A lone methionine on a strand of the target, with a valine, a phenylalanine and prolines nearby, gives this binding site its hydrophobic character, while an adjacent loop offers polar groups for hydrogen bonding. The target is an aspartyl beta-hydroxylase from Pseudomonadota, and the binder is a helical minibinder of 66 residues. Every structure and binding outcome here is computed from modelled interfaces, not measured.

Target sequence: MTYFPGQTRELAKIDHDAIELLVNELSKQAGLWEKWDALKPNRFGVFNGCVQHVVFKYPVDLSDHRLSMTFPIWHDWQPLIQPLIDQAVCPYGYEQGSVARIMLAKLRSCGSIPLHIDSSQSAEIPHKVHIPLQTARGVVMNFAGKDSSHLAVGRAYEVNNRIEHGATNPTGHDRVHLIFDYFSQAPN

Starting binder: GFTKKELEEILEELMDENPEVRAKYKRLSPSKLAQFKVFMEVVKNGSGNTKEQVKEMFAIHIDALN

A model of the two together, with the target as the first chain:
């Protein structure tokens, strides 16, 4: 994985129509978050009831970013999500790009994620990419000793998960991000 | 977390308690059963789940594979 200096960097603009299609489909599925959050393989304490996930792909072994399983729900959502991923990763230019992990993450209204580092090899090596789907201006990502950043709908960002990072949502609205890990399988 | 043997015991207990889950499990094609076995490996390598949460995960995943 190539280190970049800083907290976040903008990767690409994301087609708003593609985001709207995904968001509209999410809004139609009653009980989606409650049901699929139950399948998350690891219950990390930093999420402390403030975050629900829908997992589409996940590493089989947290020491190996190259081996992931695909969850059954992915097949229903891939047509809506894959175009966003493709747009986001274009700037990396890898011949054989691959994803280690794909999930939706909801940070509830008035919730927060304390500062932490994603410490497993499966989290350290890939690029951590965020595509905001629903957010509000007051929602920020926090970095230890650094200015906070707002990640806006319509863009994809790489987030530096090699430094302490977290999030604060002081607003009356839930934050929903598409999050995935991206890496090159080919020799560099 | 749970060993492979413990997860197999949890799965059997779930199915003993829930005949409808056992029926769905038995209907899985060989490829779907292989997918479920990979999911058991993901859970084995994970942490922070209780036995009851693992049962819920297995039931939901089995249903989704059908």
């Amino acid at each position: 994985m190539t280190y970049f200096p800083g907290q976040t960097r903008e990767l690409a603009k994301i087609d708003h129509d593609a985001i709207e299609l995904l968001v509209n489909e999410l809004s139609k599925q009653a009980g989606l978050w409650e049901k699929w959050d139950a399948l998350k393989p690891n219950r990390f304490g930093v999420f402390n009831g403030c975050v629900q996930h829908v997992v589409f792909k996940y590493p089989v072994d947290l020491s190996d970013h190259r081996l992931s399983m695909t969850f059954p729900i992915w097949h229903d959502w891939q047509p809506l999500i894959q175009p966003l991923i493709d747009q986001a990763v274009c700037p990396y230019g890898y011949e054989q790009g691959s994803v280690a992990r794909i999930m939706l993450a909801k940070l509830r209204s008035c919730g927060s994620i304390p500062l932490h580092i994603d410490s497993s090899q499966s989290a350290e090596i890939p690029h951590k990419v965020h595509i905001p789907l629903q957010t509000a201006r007051g929602v920020v990502m926090n970095f230890a000793g650094k200015d906070s950043s707002h990640l806006a709908v319509g863009r994809a960002y790489e987030v530096n998960n090699r430094i302490e990072h977290g999030a604060t949502n002081p607003t009356g609205h839930d934050r929903v991000h598409l999050i995935f890990d991206y890496f090159s399988q080919a020799p560099n | 977390g749970f060993t492979k043997k413990e997860l197999e015991e949890i799965l059997e207990e779930l199915m003993d308690e829930n005949p409808e889950v056992r029926a769905k499990y038995k209907r899985l094609s060989p490829s779907k059963l292989a997918q479920f076995k990979v999911f058991m490996e993901v859970v084995k390598n994970g942490s922070g789940n209780t036995k009851e949460q693992v049962k819920e995960m297995f039931a939901i995943h089995i249903d989704a594979l059908n």

In the starting model, the binder's third helix lies against that methionine, Met69, and against target Val60. The binder loop that follows meets the target loop from Pro41 to Arg43, and the fourth helix covers target Trp36, Leu39 and Pro72. Each step edits the working design, meaning the best binder so far, and is compared with it.

## Step 1: Val42

The edit Val42 to Ile greatly weakens predicted binding. On the third helix, Val42 nestles among target Pro41, Val60 and Met69, and with isoleucine the binder cannot be placed reliably. Isoleucine is just one carbon larger, which suggests that this space is already full. Valine stays.

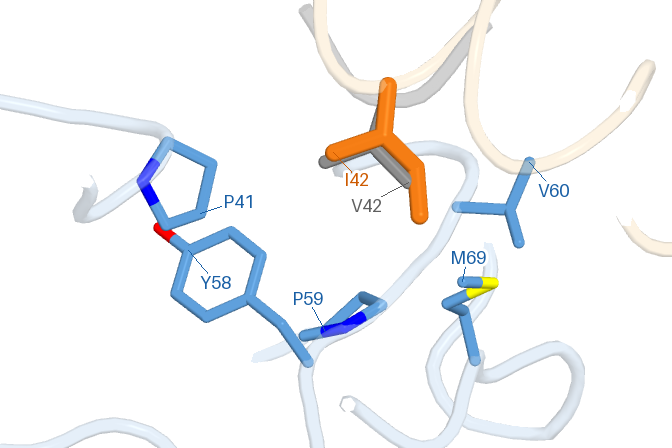
Val42 to Ile, with the old side chain gray, the new one orange, and target residues including Pro41, Val60 and Met69 blue. Each close-up shows one of several predicted models, with close polar atoms joined by dashes; the description keeps to bonds found in a majority of the models.

## Step 2: Ser47

The Ser47 to Asn variant is predicted to engage the target about as strongly as the working design. In the binder loop, serine hydrogen-bonds through its backbone to target Asn42 and Arg43, and through its side chain to Asn42. Asparagine keeps only the backbone bonds, so these may be what matters here. The edit is not kept.

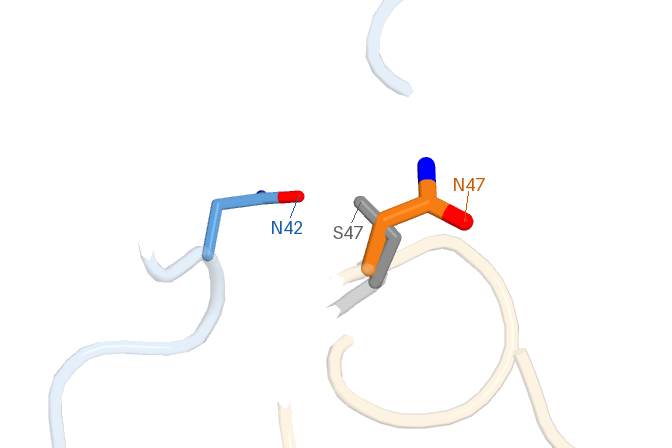
Ser47 to Asn beside target Asn42.

## Step 3: Phe39

In the Phe39 to Gln variant, the binder's modelled hold on the target is much weaker. The phenylalanine ring extends from the third helix to target Met69 and Phe71, whereas glutamine reaches only Met69. A polar amide is probably a poor substitute for a ring on this greasy surface, and Phe39 remains.

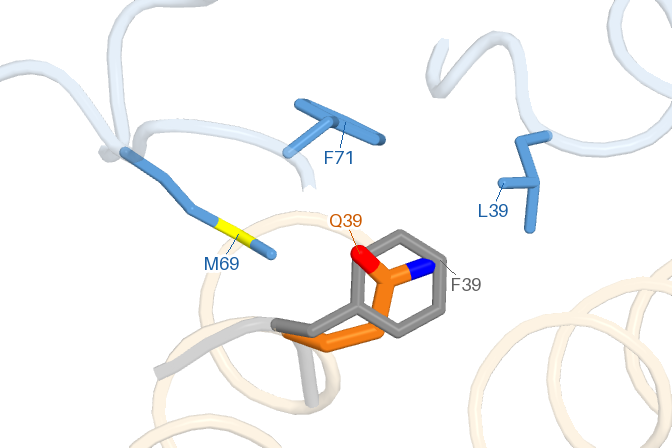
Phe39 to Gln with target Leu39, Met69 and Phe71.

## Step 4: Gln35 and Phe39

With Gln35 to His and Phe39 to Val together, predicted binding moves sharply downward. Gln35 only grazes target Met69, while Phe39 rests on Met69 and Phe71; the variant has no dependable bound arrangement. Losing the ring is a plausible cause, given step 3, but the two edits cannot be separated. Both are dropped.

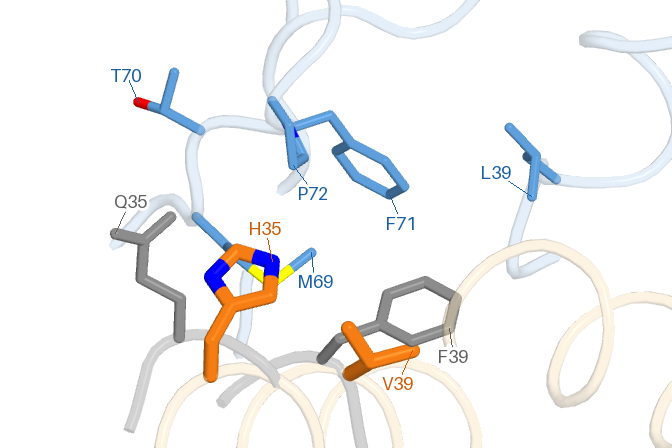
Gln35 to His and Phe39 to Val, with target residues including Met69, Phe71 and Pro72.

## Step 5: Ile60

Carrying Ile60 to Met, the binder underperforms the working design in predicted binding. Both side chains reach from the fourth helix to target Lys35, Trp36 and Leu39, so the contacts do not explain the loss. The compact, branched isoleucine may simply fit more snugly, and it stays.

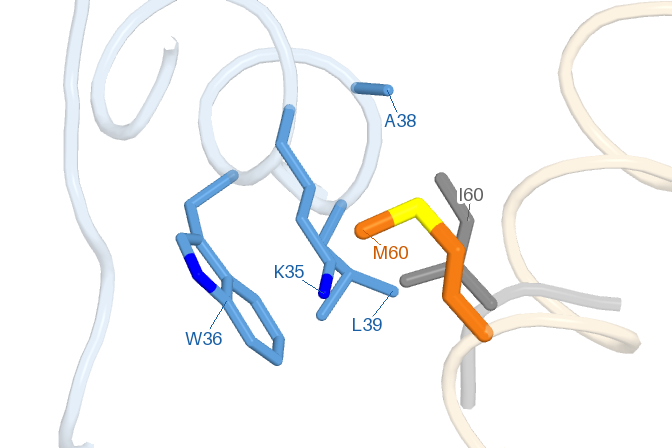
Ile60 to Met among target Lys35, Trp36, Ala38 and Leu39.

## Step 6: Ile60 and Asp63

Modelling suggests that, with Ile60 to Phe and Asp63 to Gln, the binder loses a great deal of affinity. Phenylalanine still meets target Trp36 and Leu39 but leaves Lys35, and the faint contact between binder position 63 and that lysine disappears too.

Elsewhere, binder Val38 gains target Val60 and binder His61 gains target Phe71, while binder Glu56 and Leu65 lose target Ala38 and Pro72, respectively. A bulky ring may shift the helix, and removing a negative charge near a lysine may also cost something. Neither edit is kept.

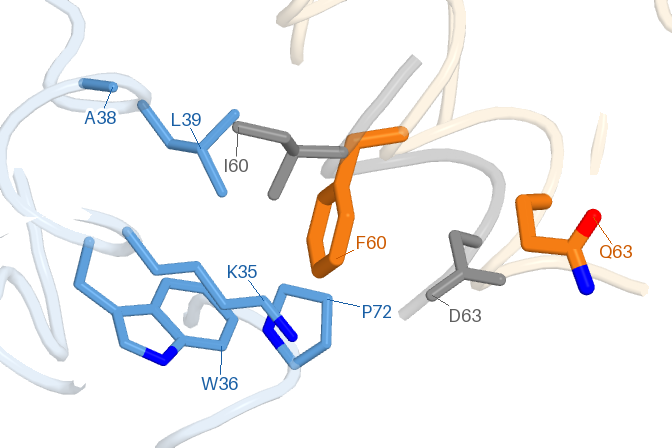
Ile60 to Phe and Asp63 to Gln, with target residues including Lys35, Trp36 and Leu39.

## Step 7: Asn49

The edit Asn49 to His strengthens predicted binding. Asparagine, in the binder loop, hydrogen-bonds to the backbone of target Pro41 and both bonds to and leans on Arg43. Histidine preserves the Arg43 interactions, lies against Pro41 and bonds to the backbone of target Lys40 instead. Binder Ser47 also gains a backbone bond to Pro41.

The ring, a flat surface that can still form hydrogen bonds, seems to help the two loops mesh. His49 joins the working design.

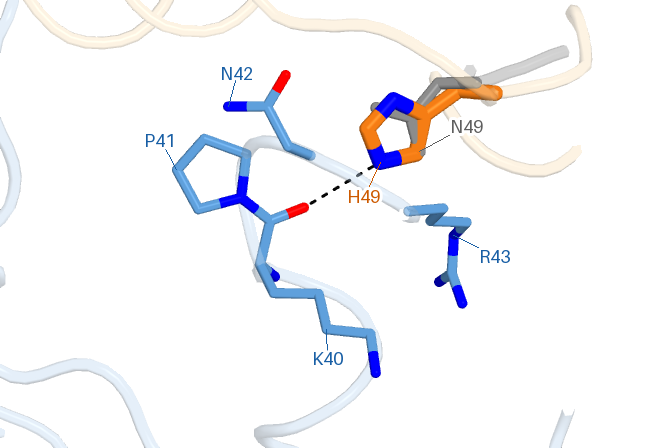
Asn49 to His beside target Lys40, Pro41, Asn42 and Arg43.

## Step 8: Asn45

The Asn45 to Ser variant is predicted to engage the target far less strongly than the working design. Near the end of the third helix, Asn45 hydrogen-bonds to the backbone of target Val60. The serine variant yields no trustworthy complex, perhaps because its shorter side chain cannot reproduce that bond. Asparagine is retained.

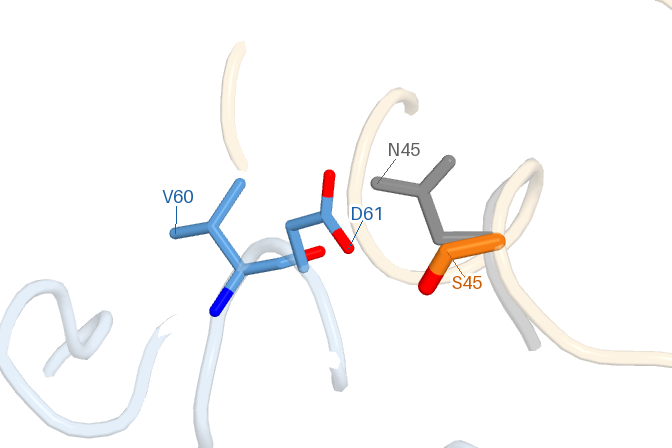
Asn45 to Ser, with the variant laid onto the earlier design's pose, near target Val60 and Asp61.

## Step 9: Glu41 and Gln53

In the variant with Glu41 to Leu and Gln53 to His, the binder's computed hold is much weaker. Position 41, on the third helix, still touches target Val60, and position 53, on the fourth, still touches target Arg43.

Binder Ser47 loses its backbone bond to target Asn42, yet binder Phe39, Asn45 and His49 gain interactions with target Leu39, Asp61 and Pro41, respectively. These mixed changes do not account for so large a loss, and neither edit can be singled out. Both are discarded.

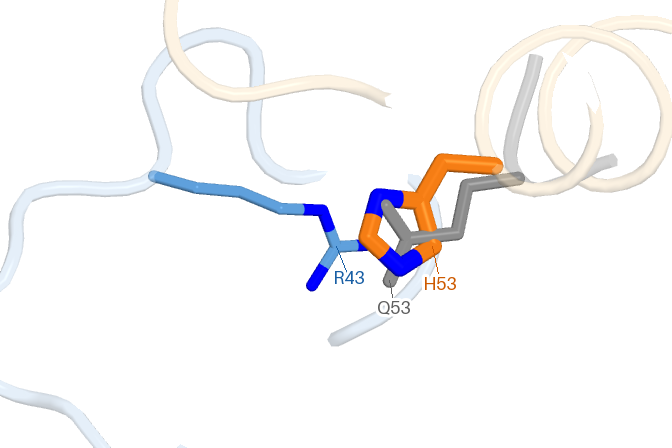
Gln53 to His beside target Arg43.

## Step 10: Lys26

With Lys26 to Asp, predicted binding shows no clear movement either way. This position lies on the second helix, where neither side chain makes lasting contact with the target, which probably explains why even a charge reversal matters so little. The working design keeps lysine.

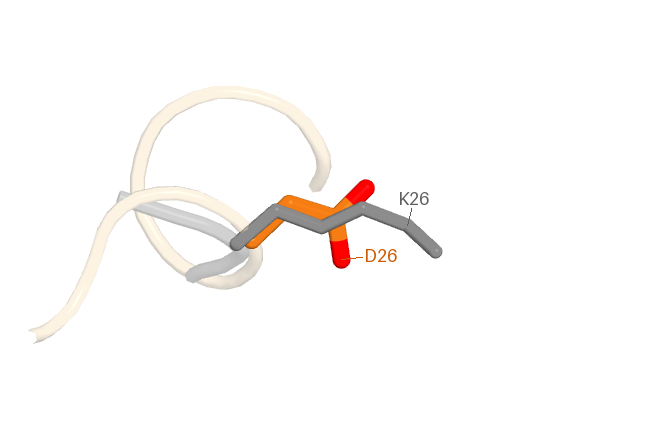
Lys26 to Asp, with no target residue near enough to be drawn.

## Step 11: Glu56

Carrying Glu56 to Met, the binder falls far short of the working design in predicted binding. Glu56, on the fourth helix, sits against target Ala38, and the variant's placement is uncertain. That modest contact hardly explains the result, though the negative charge might suit a stretch of target that includes Lys35 and Lys40. The edit is dropped.

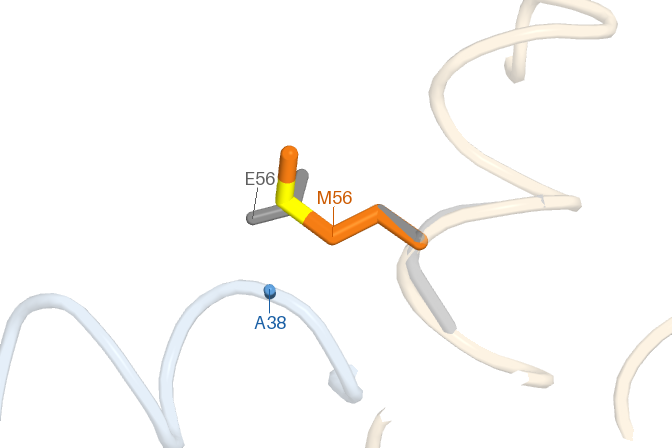
Glu56 to Met near target Ala38, with the variant superimposed on the earlier design's pose.

## Step 12: Asn45

Modelling suggests that, with Asn45 to Asp, the binder loses much of its affinity. No reliable complex emerges. Aspartate has nearly the shape of asparagine but cannot donate a hydrogen bond to the backbone of target Val60, and it brings negative charge near target Asp61. Together with the serine result, this implies a need for both reach and a donor group. Asn45 stays.

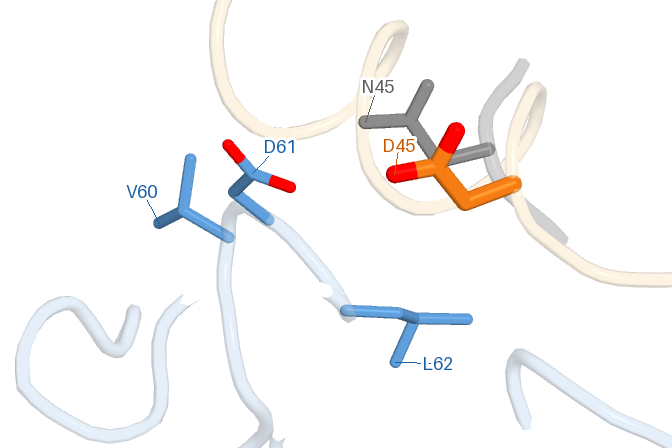
Asn45 to Asp with target Val60, Asp61 and Leu62.

## Step 13: Glu56

The edit Glu56 to Thr severely weakens predicted binding. Where glutamate meets target Ala38, the threonine variant gives no convincing placement. Threonine is short and less suited to helices, but methionine is long, favors helices and also fares badly. The lost carboxylate is the likelier common cause, and Glu56 remains.

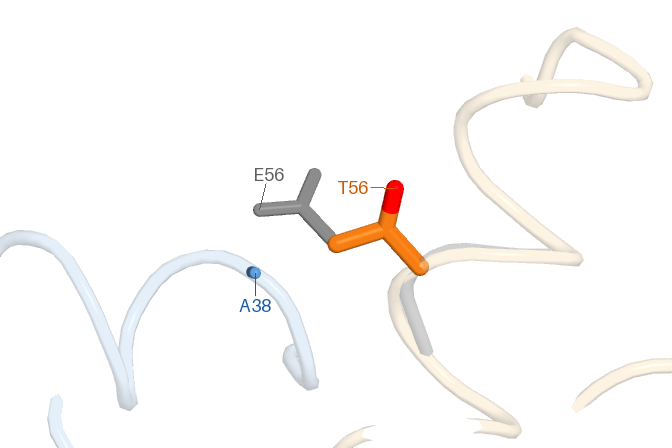
Glu56 to Thr near target Ala38, with the variant overlaid on the earlier design's pose.

## Step 14: Glu12 and Gln35

The variant with Glu12 to Gln and Gln35 to Glu is predicted to engage the target more strongly than the working design. Position 12, on the first helix, has no consistent target contact before or after, and position 35 only brushes target Met69 in either form. Binder Asn45 picks up packing against target Asp61. The contacts say little about why the pair helps or which edit matters, and both are carried forward.

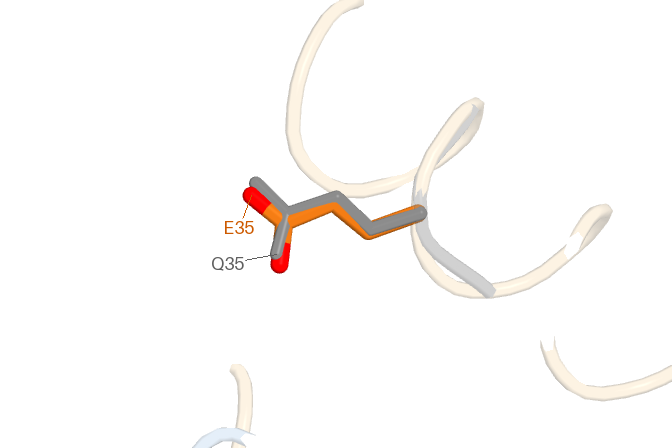
Gln35 to Glu, with no target residue close enough to appear.

## Step 15: His61

In the His61 to Met variant, the binder's predicted hold on the target is stronger. Histidine, on the fourth helix, touches only target Pro72, whereas methionine also reaches Met69 and Phe71. Its flexible, nonpolar chain probably fills out the hydrophobic patch that binder Phe39 also covers. Met61 is kept.

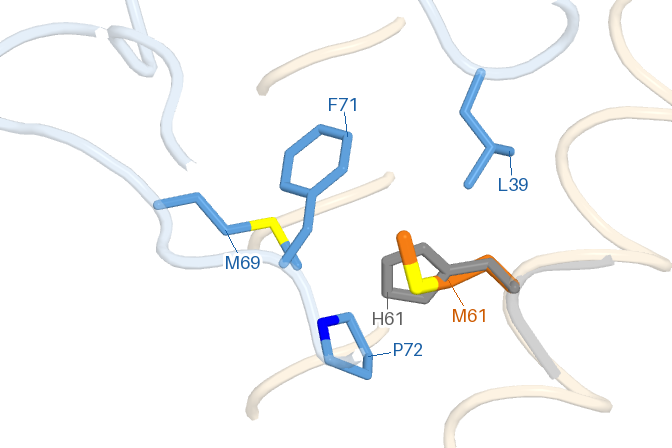
His61 to Met among target Leu39, Met69, Phe71 and Pro72.

## What this target wants

The best design combines Glu12 to Gln, Gln35 to Glu, Asn49 to His and His61 to Met. It is predicted to bind far better than the starting binder, and its interface is modelled with confidence.

Final binder: GFTKKELEEILQELMDENPEVRAKYKRLSPSKLAEFKVFMEVVKNGSGHTKEQVKEMFAIMIDALN

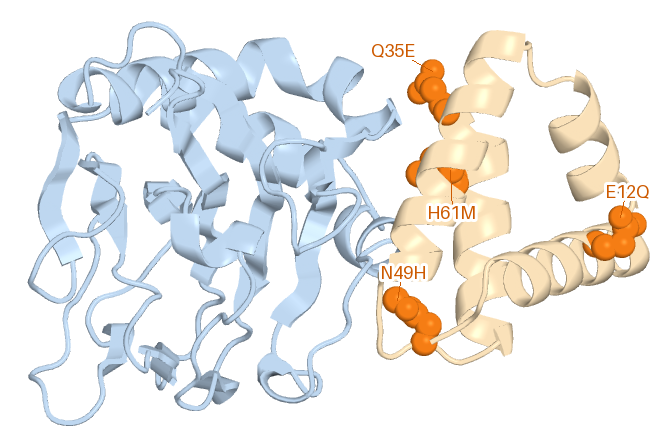
The final complex, with the target pale blue, the binder pale orange, and side chains that differ from the start as orange spheres.

The predictions favor closely fitted hydrophobic side chains on the third and fourth helices. Around target Met69, Phe71 and Pro72, that means an aromatic ring at binder position 39, a small valine at 42 and a flexible methionine at 61. Against target Trp36 and Leu39, they prefer branched isoleucine at 60. Binder Val38, Met57, Ala64 and Leu65 complete this surface, though no step tests them.

Among the polar contacts, the predictions favor an amide donor at binder position 45 and histidine at 49, both bonding to target backbone, along with glutamate at 56. Position 47 appears to work mainly through its own backbone and accepts serine or asparagine.

They argue against extra bulk at 42, losing the ring at 39, methionine at 60, a shorter or acidic residue at 45, and methionine or threonine at 56. Keeping Glu41 and Gln53, and adopting Gln12 and Glu35, are also favored, although the evidence covers each only as a pair.